Engineer: The target is a transmembrane protein from Betaproteobacteria, possibly just one domain of it: MPSTHLLDTIALPAGMIWQDEFDWSPAVSAQDYSVTGALIIDAGLRQAGRPITLSANDTRGWSGMTRTKVQALRALAAVPGATYPLQLADGRSFTVAFRPGDEPITARQLWDRELPPADWPYIVTLRLIEI

The starting nanobody, numbered sequentially like the target, is: QVQLQESGGGLVQAGGSLRLSCAASGSVSSISWTGWYRQAPGKQRELVAVISSGESDYADSVKGRFTISRDNAKNTVYLQMDSLRPEDTAVYYCNAESDTPNFPDYWGQGTQVTVSS

This is the structural model for those sequences.
Amino acid sequence: MPSTHLLDTIALPAGMIWQDEFDWSPAVSAQDYSVTGALIIDAGLRQAGRPITLSANDTRGWSGMTRTKVQALRALAAVPGATYPLQLADGRSFTVAFRPGDEPITARQLWDRELPPADWPYIVTLRLIEI
Amino acid sequence: QVQLQESGGGLVQAGGSLRLSCAASGSVSSISWTGWYRQAPGKQRELVAVISSGESDYADSVKGRFTISRDNAKNTVYLQMDSLRPEDTAVYYCNAESDTPNFPDYWGQGTQVTVSS
């Protein structure tokens, strides 16, 4: 299979990396002390809500995303309540939504241009969440 | 689909020059831009140079020494590497993107550049 990520039907550059892959745990626990001072740890499992932040490689940080592709991603993010299949380049699959909040997509022009063409390069971060 | 093939690598002494080529074939009218990355042993792949519709950019470590250019008639992108240093030793990969959202980015298989002191 190709070494690219796929969000819905949109191919994401393979150079985008999962920035927070190991920042989340399905296991949650609460720590407390008994009245006699013993440590108590309660543990459980989260059912969903794993963040998936995909962004460019950190050195000049750029996985090569055109303006056209950014606009397609914005169109997906504009659909309220929608979920989409995400297939990572390594073969793992998830059902995701764009992360709630003001900035599910951050995109900046590599060079600032008033009238960027469709092939103009952008540096992109996608903030998704597993459902 | 697009296929990219790098060529022009080799062994060169410090201070020397090489010219890398990245030839695109297949559905080449869908290519938005082409860039060059490099990967030294044990290091992450890093961006070296990019070219877009009339614009180019370079990593600070190669600025002033490397030049990226494009020959649209040949669907080929070049990386002219001058004043080569041993730290430029790496496998160099070309990369291209498509302006069609459902097409993946494209990578060549790489060409080895070795700079001896």

Analyst: Every structure and outcome here is a computational prediction, and none comes from an assay.

Engineer: The first step pairs S53D in CDR2 with F103I in CDR3. What happens?

Analyst: The pair performs on a par with the parent sequence in silico and is not kept. Binder position 53 trades a hydrogen bond to target D119 for a salt bridge with R113 and packing on W120, while position 103 loses its backbone hydrogen bond to K69. The pose shifts, adding contacts elsewhere but breaking binder E55's own bridge to R113. Gains and losses may simply cancel.

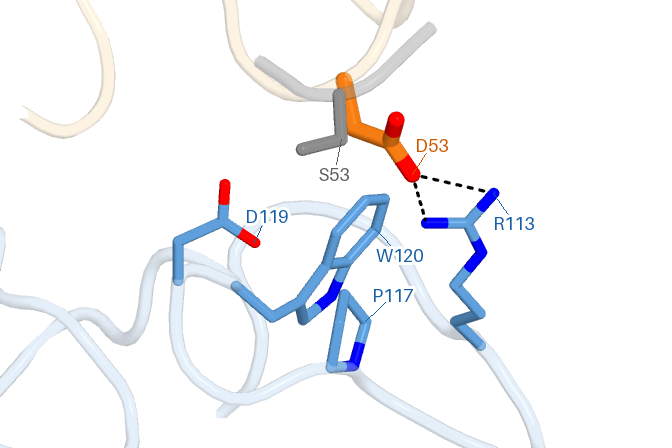
S53D near target R113, D119 and W120, with the old side chain gray, the new one orange and target residues blue. Here and below, any dashes link polar atoms that lie close in one sampled model; the text counts only contacts that most of the models share.

Engineer: What about S32R in CDR1 with E55V in CDR2?

Analyst: That underperforms in silico, and no reliable pose emerges. In the parent sequence, S32 rests against target D119, while E55 lies along R113 and W120. Valine cannot keep the salt bridge to R113, and arginine is far bulkier than serine, so either mutation could be responsible.

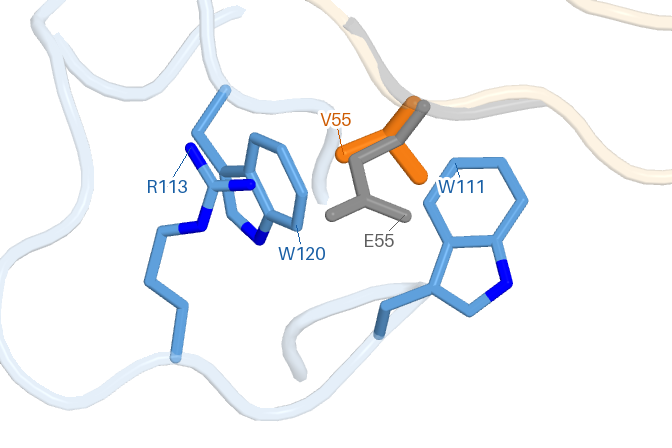
E55V overlaid on the parent sequence's pose, near target W111, R113 and W120.

Engineer: And S32D alone?

Analyst: It also underperforms in silico, with its placement uncertain. An acid beside target D119 could be repelled, or the spot may have little room for anything larger than serine.

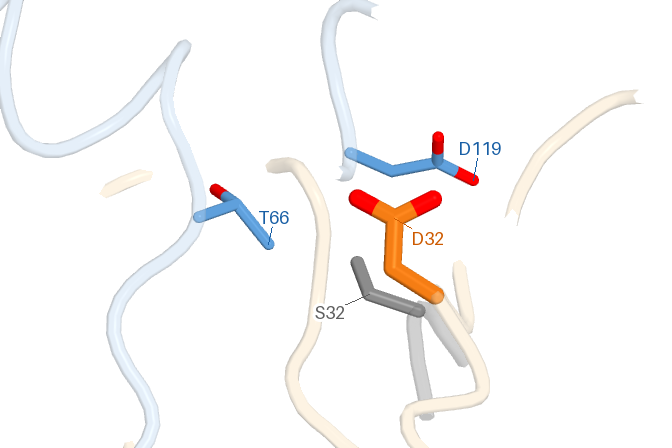
S32D with target T66 and D119.

Engineer: Next come D57L in CDR2 and D105L in CDR3.

Analyst: Together they underperform in silico, leaving no dependable pose to inspect. Binder D57 ordinarily touches target W111, and D105 meets P13 and hydrogen-bonds to the backbone of A14. Leucine might seem suited to tryptophan and proline, but its side chain cannot make that bond. The two effects cannot be separated.

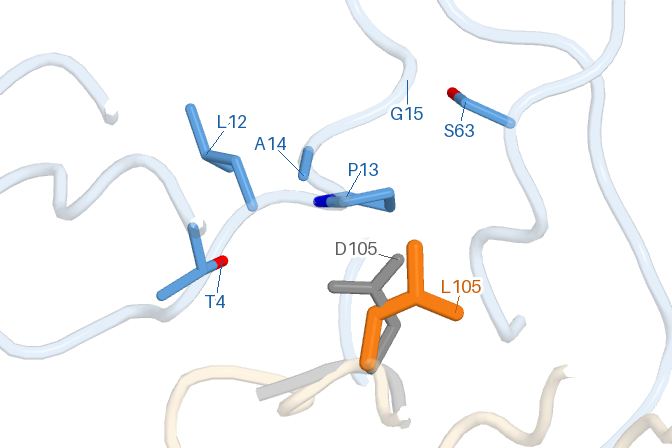
D105L overlaid on the parent sequence's pose, near target P13 and A14.

Engineer: How does S32G do?

Analyst: S32G outperforms the parent sequence in silico and is carried forward. Glycine only grazes target T66 and D119, but CDR3 gains contacts: binder E97 packs against M65 and K69, and the backbone of S98 hydrogen-bonds to T66. Removing the side chain may let the loops settle closer, which would also fit the results with the larger aspartate and arginine.

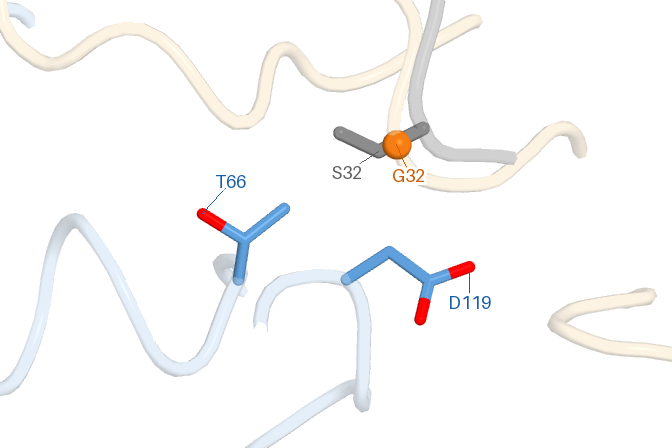
S32G with target T66 and D119.

Engineer: What does E97I do in CDR3?

Analyst: In silico, it underperforms. The glutamate forms a salt bridge with K69 on a target helix and packs on M65, whereas isoleucine merely brushes G64, M65 and T66. Binder S98 also loses its bond to T66. A new hydrogen bond from binder D57 to W111 apparently cannot compensate.

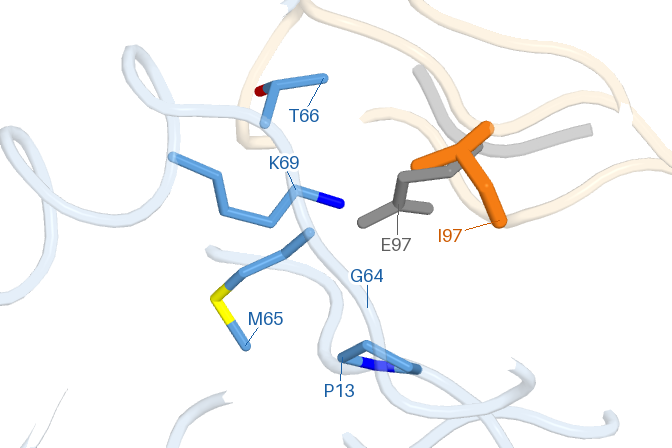
E97I with target G64, M65, T66 and K69.

Engineer: Staying in CDR3, what of P101L with P104K?

Analyst: This step underperforms by a wide margin in silico and yields no trustworthy pose. In the parent sequence, P101 sits against target A72 and makes a backbone-to-backbone hydrogen bond with strand residue A11, while P104 touches T4. Prolines restrict the backbone, so replacing both may loosen the loop, though neither mutation can be singled out.

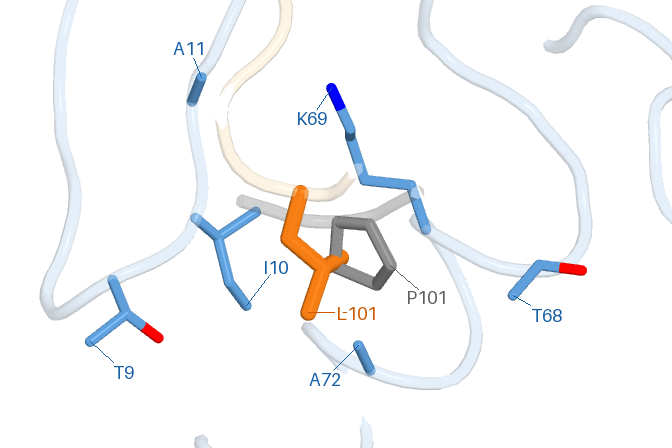
P101L with target I10, A11, T68 and A72.

Engineer: And P101D by itself?

Analyst: It too underperforms heavily in silico, again without a credible pose, so changing this proline alone is enough to do harm. Its ring probably suits the small nonpolar patch at target A72 and steadies the backbone for bonding to A11. Aspartate is more flexible and would bring a charge to that patch.

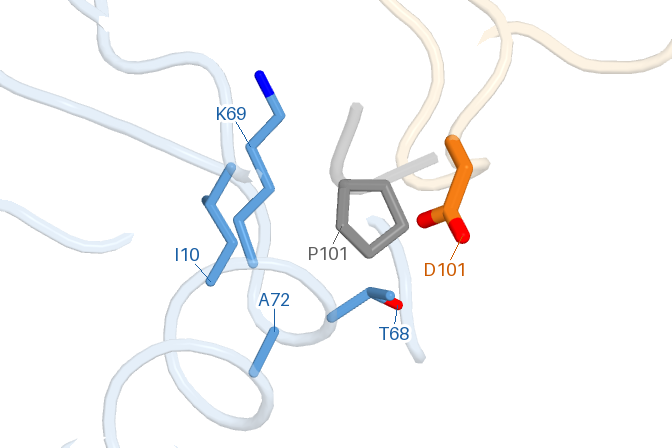
P101D overlaid on the parent sequence's pose, near target I10, T68, K69 and A72.

Engineer: How about W33Y in CDR1?

Analyst: Tyrosine outperforms tryptophan in silico, so W33Y joins S32G in the parent sequence. Tryptophan packs against target W62, G64 and P121. Tyrosine gives up W62 but keeps P121, adds M65 and T66, and hydrogen-bonds to the backbone of G64. A narrower ring with a hydroxyl seems to suit this loop, offering both packing and a partner for its backbone.

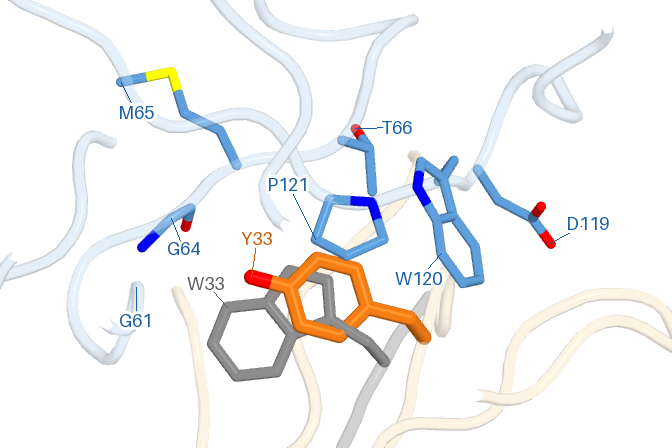
W33Y with target G64, M65, T66 and P121.

Engineer: With Y33 in place, how does E97I fare?

Analyst: Once more it underperforms in silico. Isoleucine packs on target M65, but the K69 salt bridge is gone. Binder Y33 loses its G64 bond and M65 contact, and S98 loses its T66 bond, although framework R45 and binder W107 now reach target W62. The glutamate appears to help hold its neighbors in position.

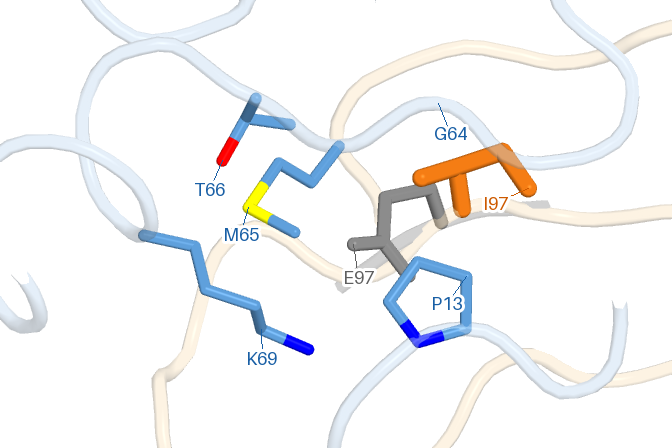
E97I with target M65, T66 and K69.

Engineer: And a small polar residue there, E97S?

Analyst: Serine underperforms in silico as well. It touches target G64 in place of M65 and K69. Binder Y33 slips off M65, and D105 exchanges its P13 contact for a hydrogen bond to S63. Both replacements lack glutamate's charge and reach, which suggests that pairing with K69 is what matters.

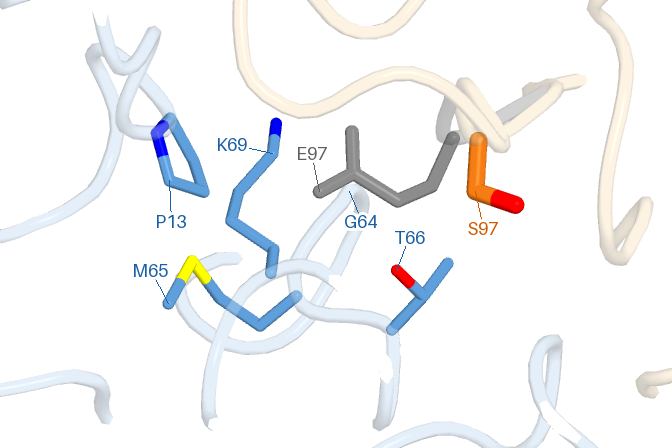
E97S with target G64, M65 and K69.

Engineer: What happens next door with S98D?

Analyst: It underperforms sharply in silico. The backbone hydrogen bond from position 98 switches from target T66 to K69, while binder D99 bonds to T66 and W107 meets target W62. These contacts do not explain so large a drop. One possibility is that three consecutive acids, at 97 to 99, strain the loop.

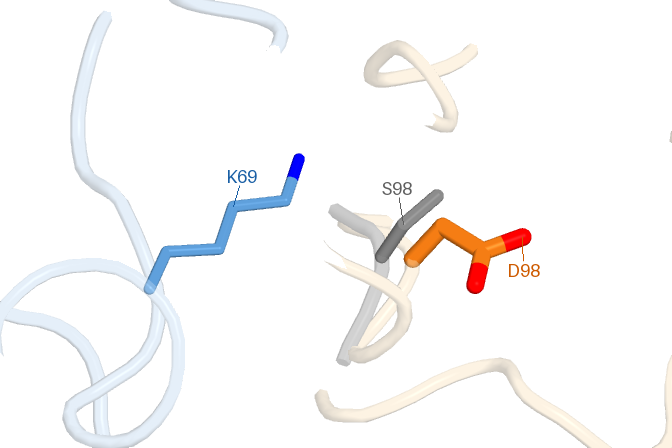
S98D with target K69.

Engineer: Now take Y33Q together with P101S.

Analyst: The combination underperforms in silico. Glutamine retains the bond to target G64 and the P121 contact but loses M65 and T66. Serine keeps I10 and the backbone bond to A11 but loses A72, and binder S52 comes away from W120. Since the hydrogen bonds at both positions survive, lost packing is a plausible cause, though it cannot be assigned to either mutation.

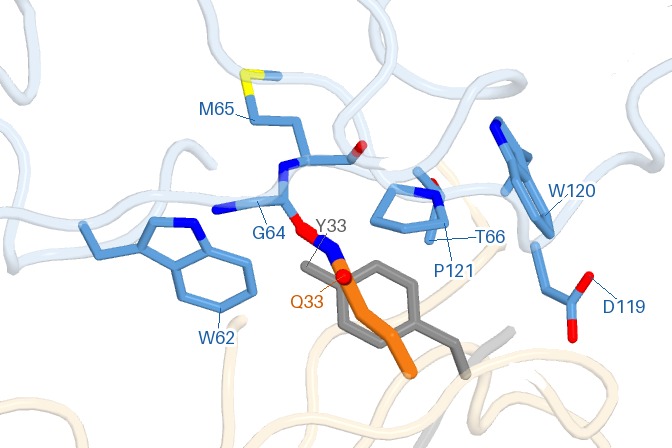
Y33Q with target G64, M65, T66 and P121.

Engineer: What about S52G in CDR2?

Analyst: Glycine here underperforms in silico. Serine rests on target W120, while glycine leaves that ring and hardly reaches D119. Unlike position 32, this site seems to need a side chain to fill the space.

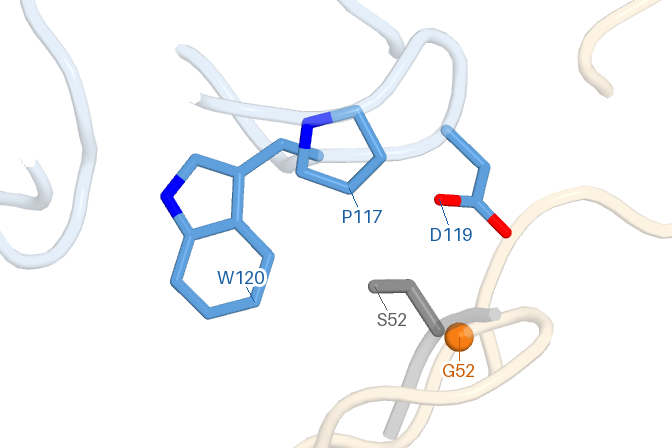
S52G with target P117, D119 and W120.

Engineer: And D99E in CDR3?

Analyst: It comes out level in silico, so the parent sequence stands. Aspartate only skims target T66, T68, A118 and D119, and the longer glutamate packs against the last three. The extra contact may be offset by keeping a negative charge near D119.

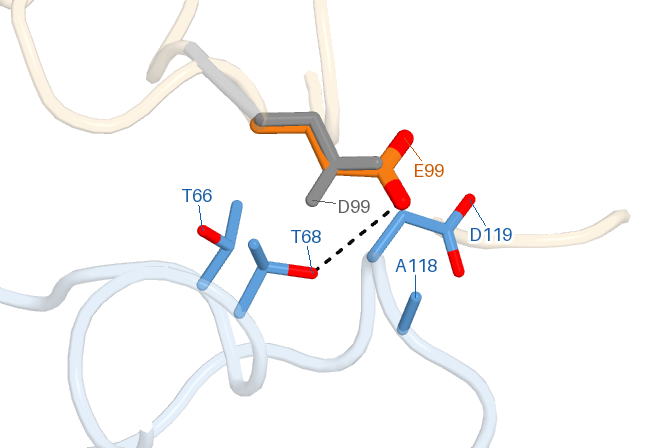
D99E with target T66, T68, A118 and D119.

Engineer: How do S52A and D99N do together?

Analyst: They outperform the parent sequence in silico, and both are kept. Alanine holds on to target W120 and adds P121, nonpolar neighbors that suit a methyl group. Asparagine settles against D119, presumably without the repulsion an acid would meet. Both explanations are reasonable, but neither mutation appears alone, so the credit stays with the pair.

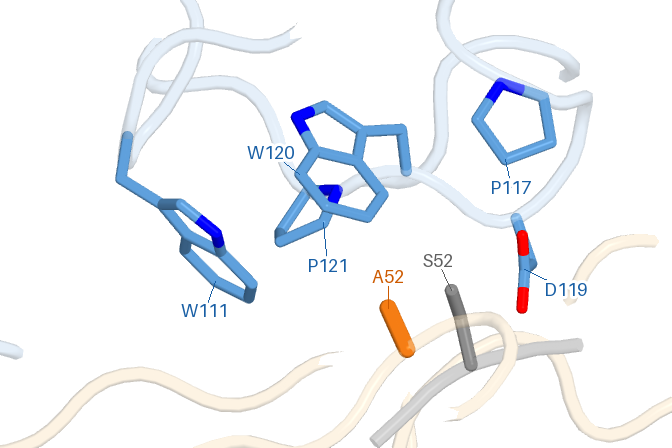
S52A with target D119, W120 and P121.

Engineer: Which design is best overall?

Analyst: The one carrying S32G, W33Y, S52A and D99N. It outperforms the starting nanobody by a wide margin in silico, though its predicted interface is only moderately confident. Its sequence is: QVQLQESGGGLVQAGGSLRLSCAASGSVSSIGYTGWYRQAPGKQRELVAVIASGESDYADSVKGRFTISRDNAKNTVYLQMDSLRPEDTAVYYCNAESNTPNFPDYWGQGTQVTVSS

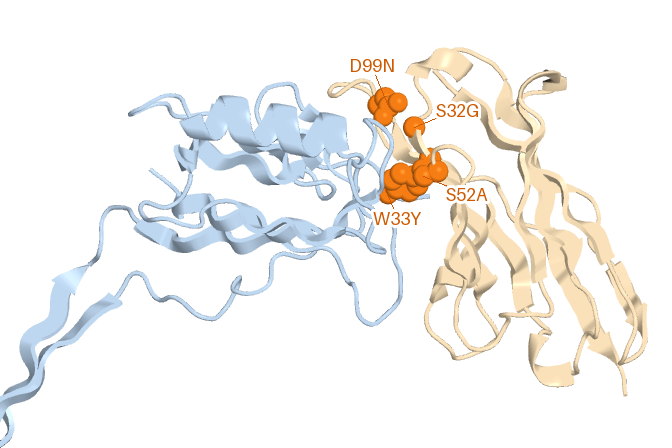
The whole final complex, with the target pale blue, the binder pale orange and side chains that differ from the start as orange spheres.

Engineer: So what does this target want from a binder?

Analyst: The predictions favor tyrosine at binder position 33, packing on target M65, T66 and P121 and bonding to the backbone of G64 and M65, with glycine beside it at 32. In CDR3, they favor glutamate at 97 for target K69, serine at 98 with its backbone bonded to T66, and proline at 101 against T68 and A72, with its backbone paired to A11. Alanine at 52, against target W120 and P121, is favored together with neutral asparagine at 99, beside D119.

Supporting contacts come from binder S53 bonding to D119, E55 pairing with R113, V50 and D57 lying on W111, and framework Y37 on W62, though none of these is tested alone. The predictions argue against acids at 32, 98 and 101, glycine at 52, losing the charge at 97, and putting leucines at both 57 and 105.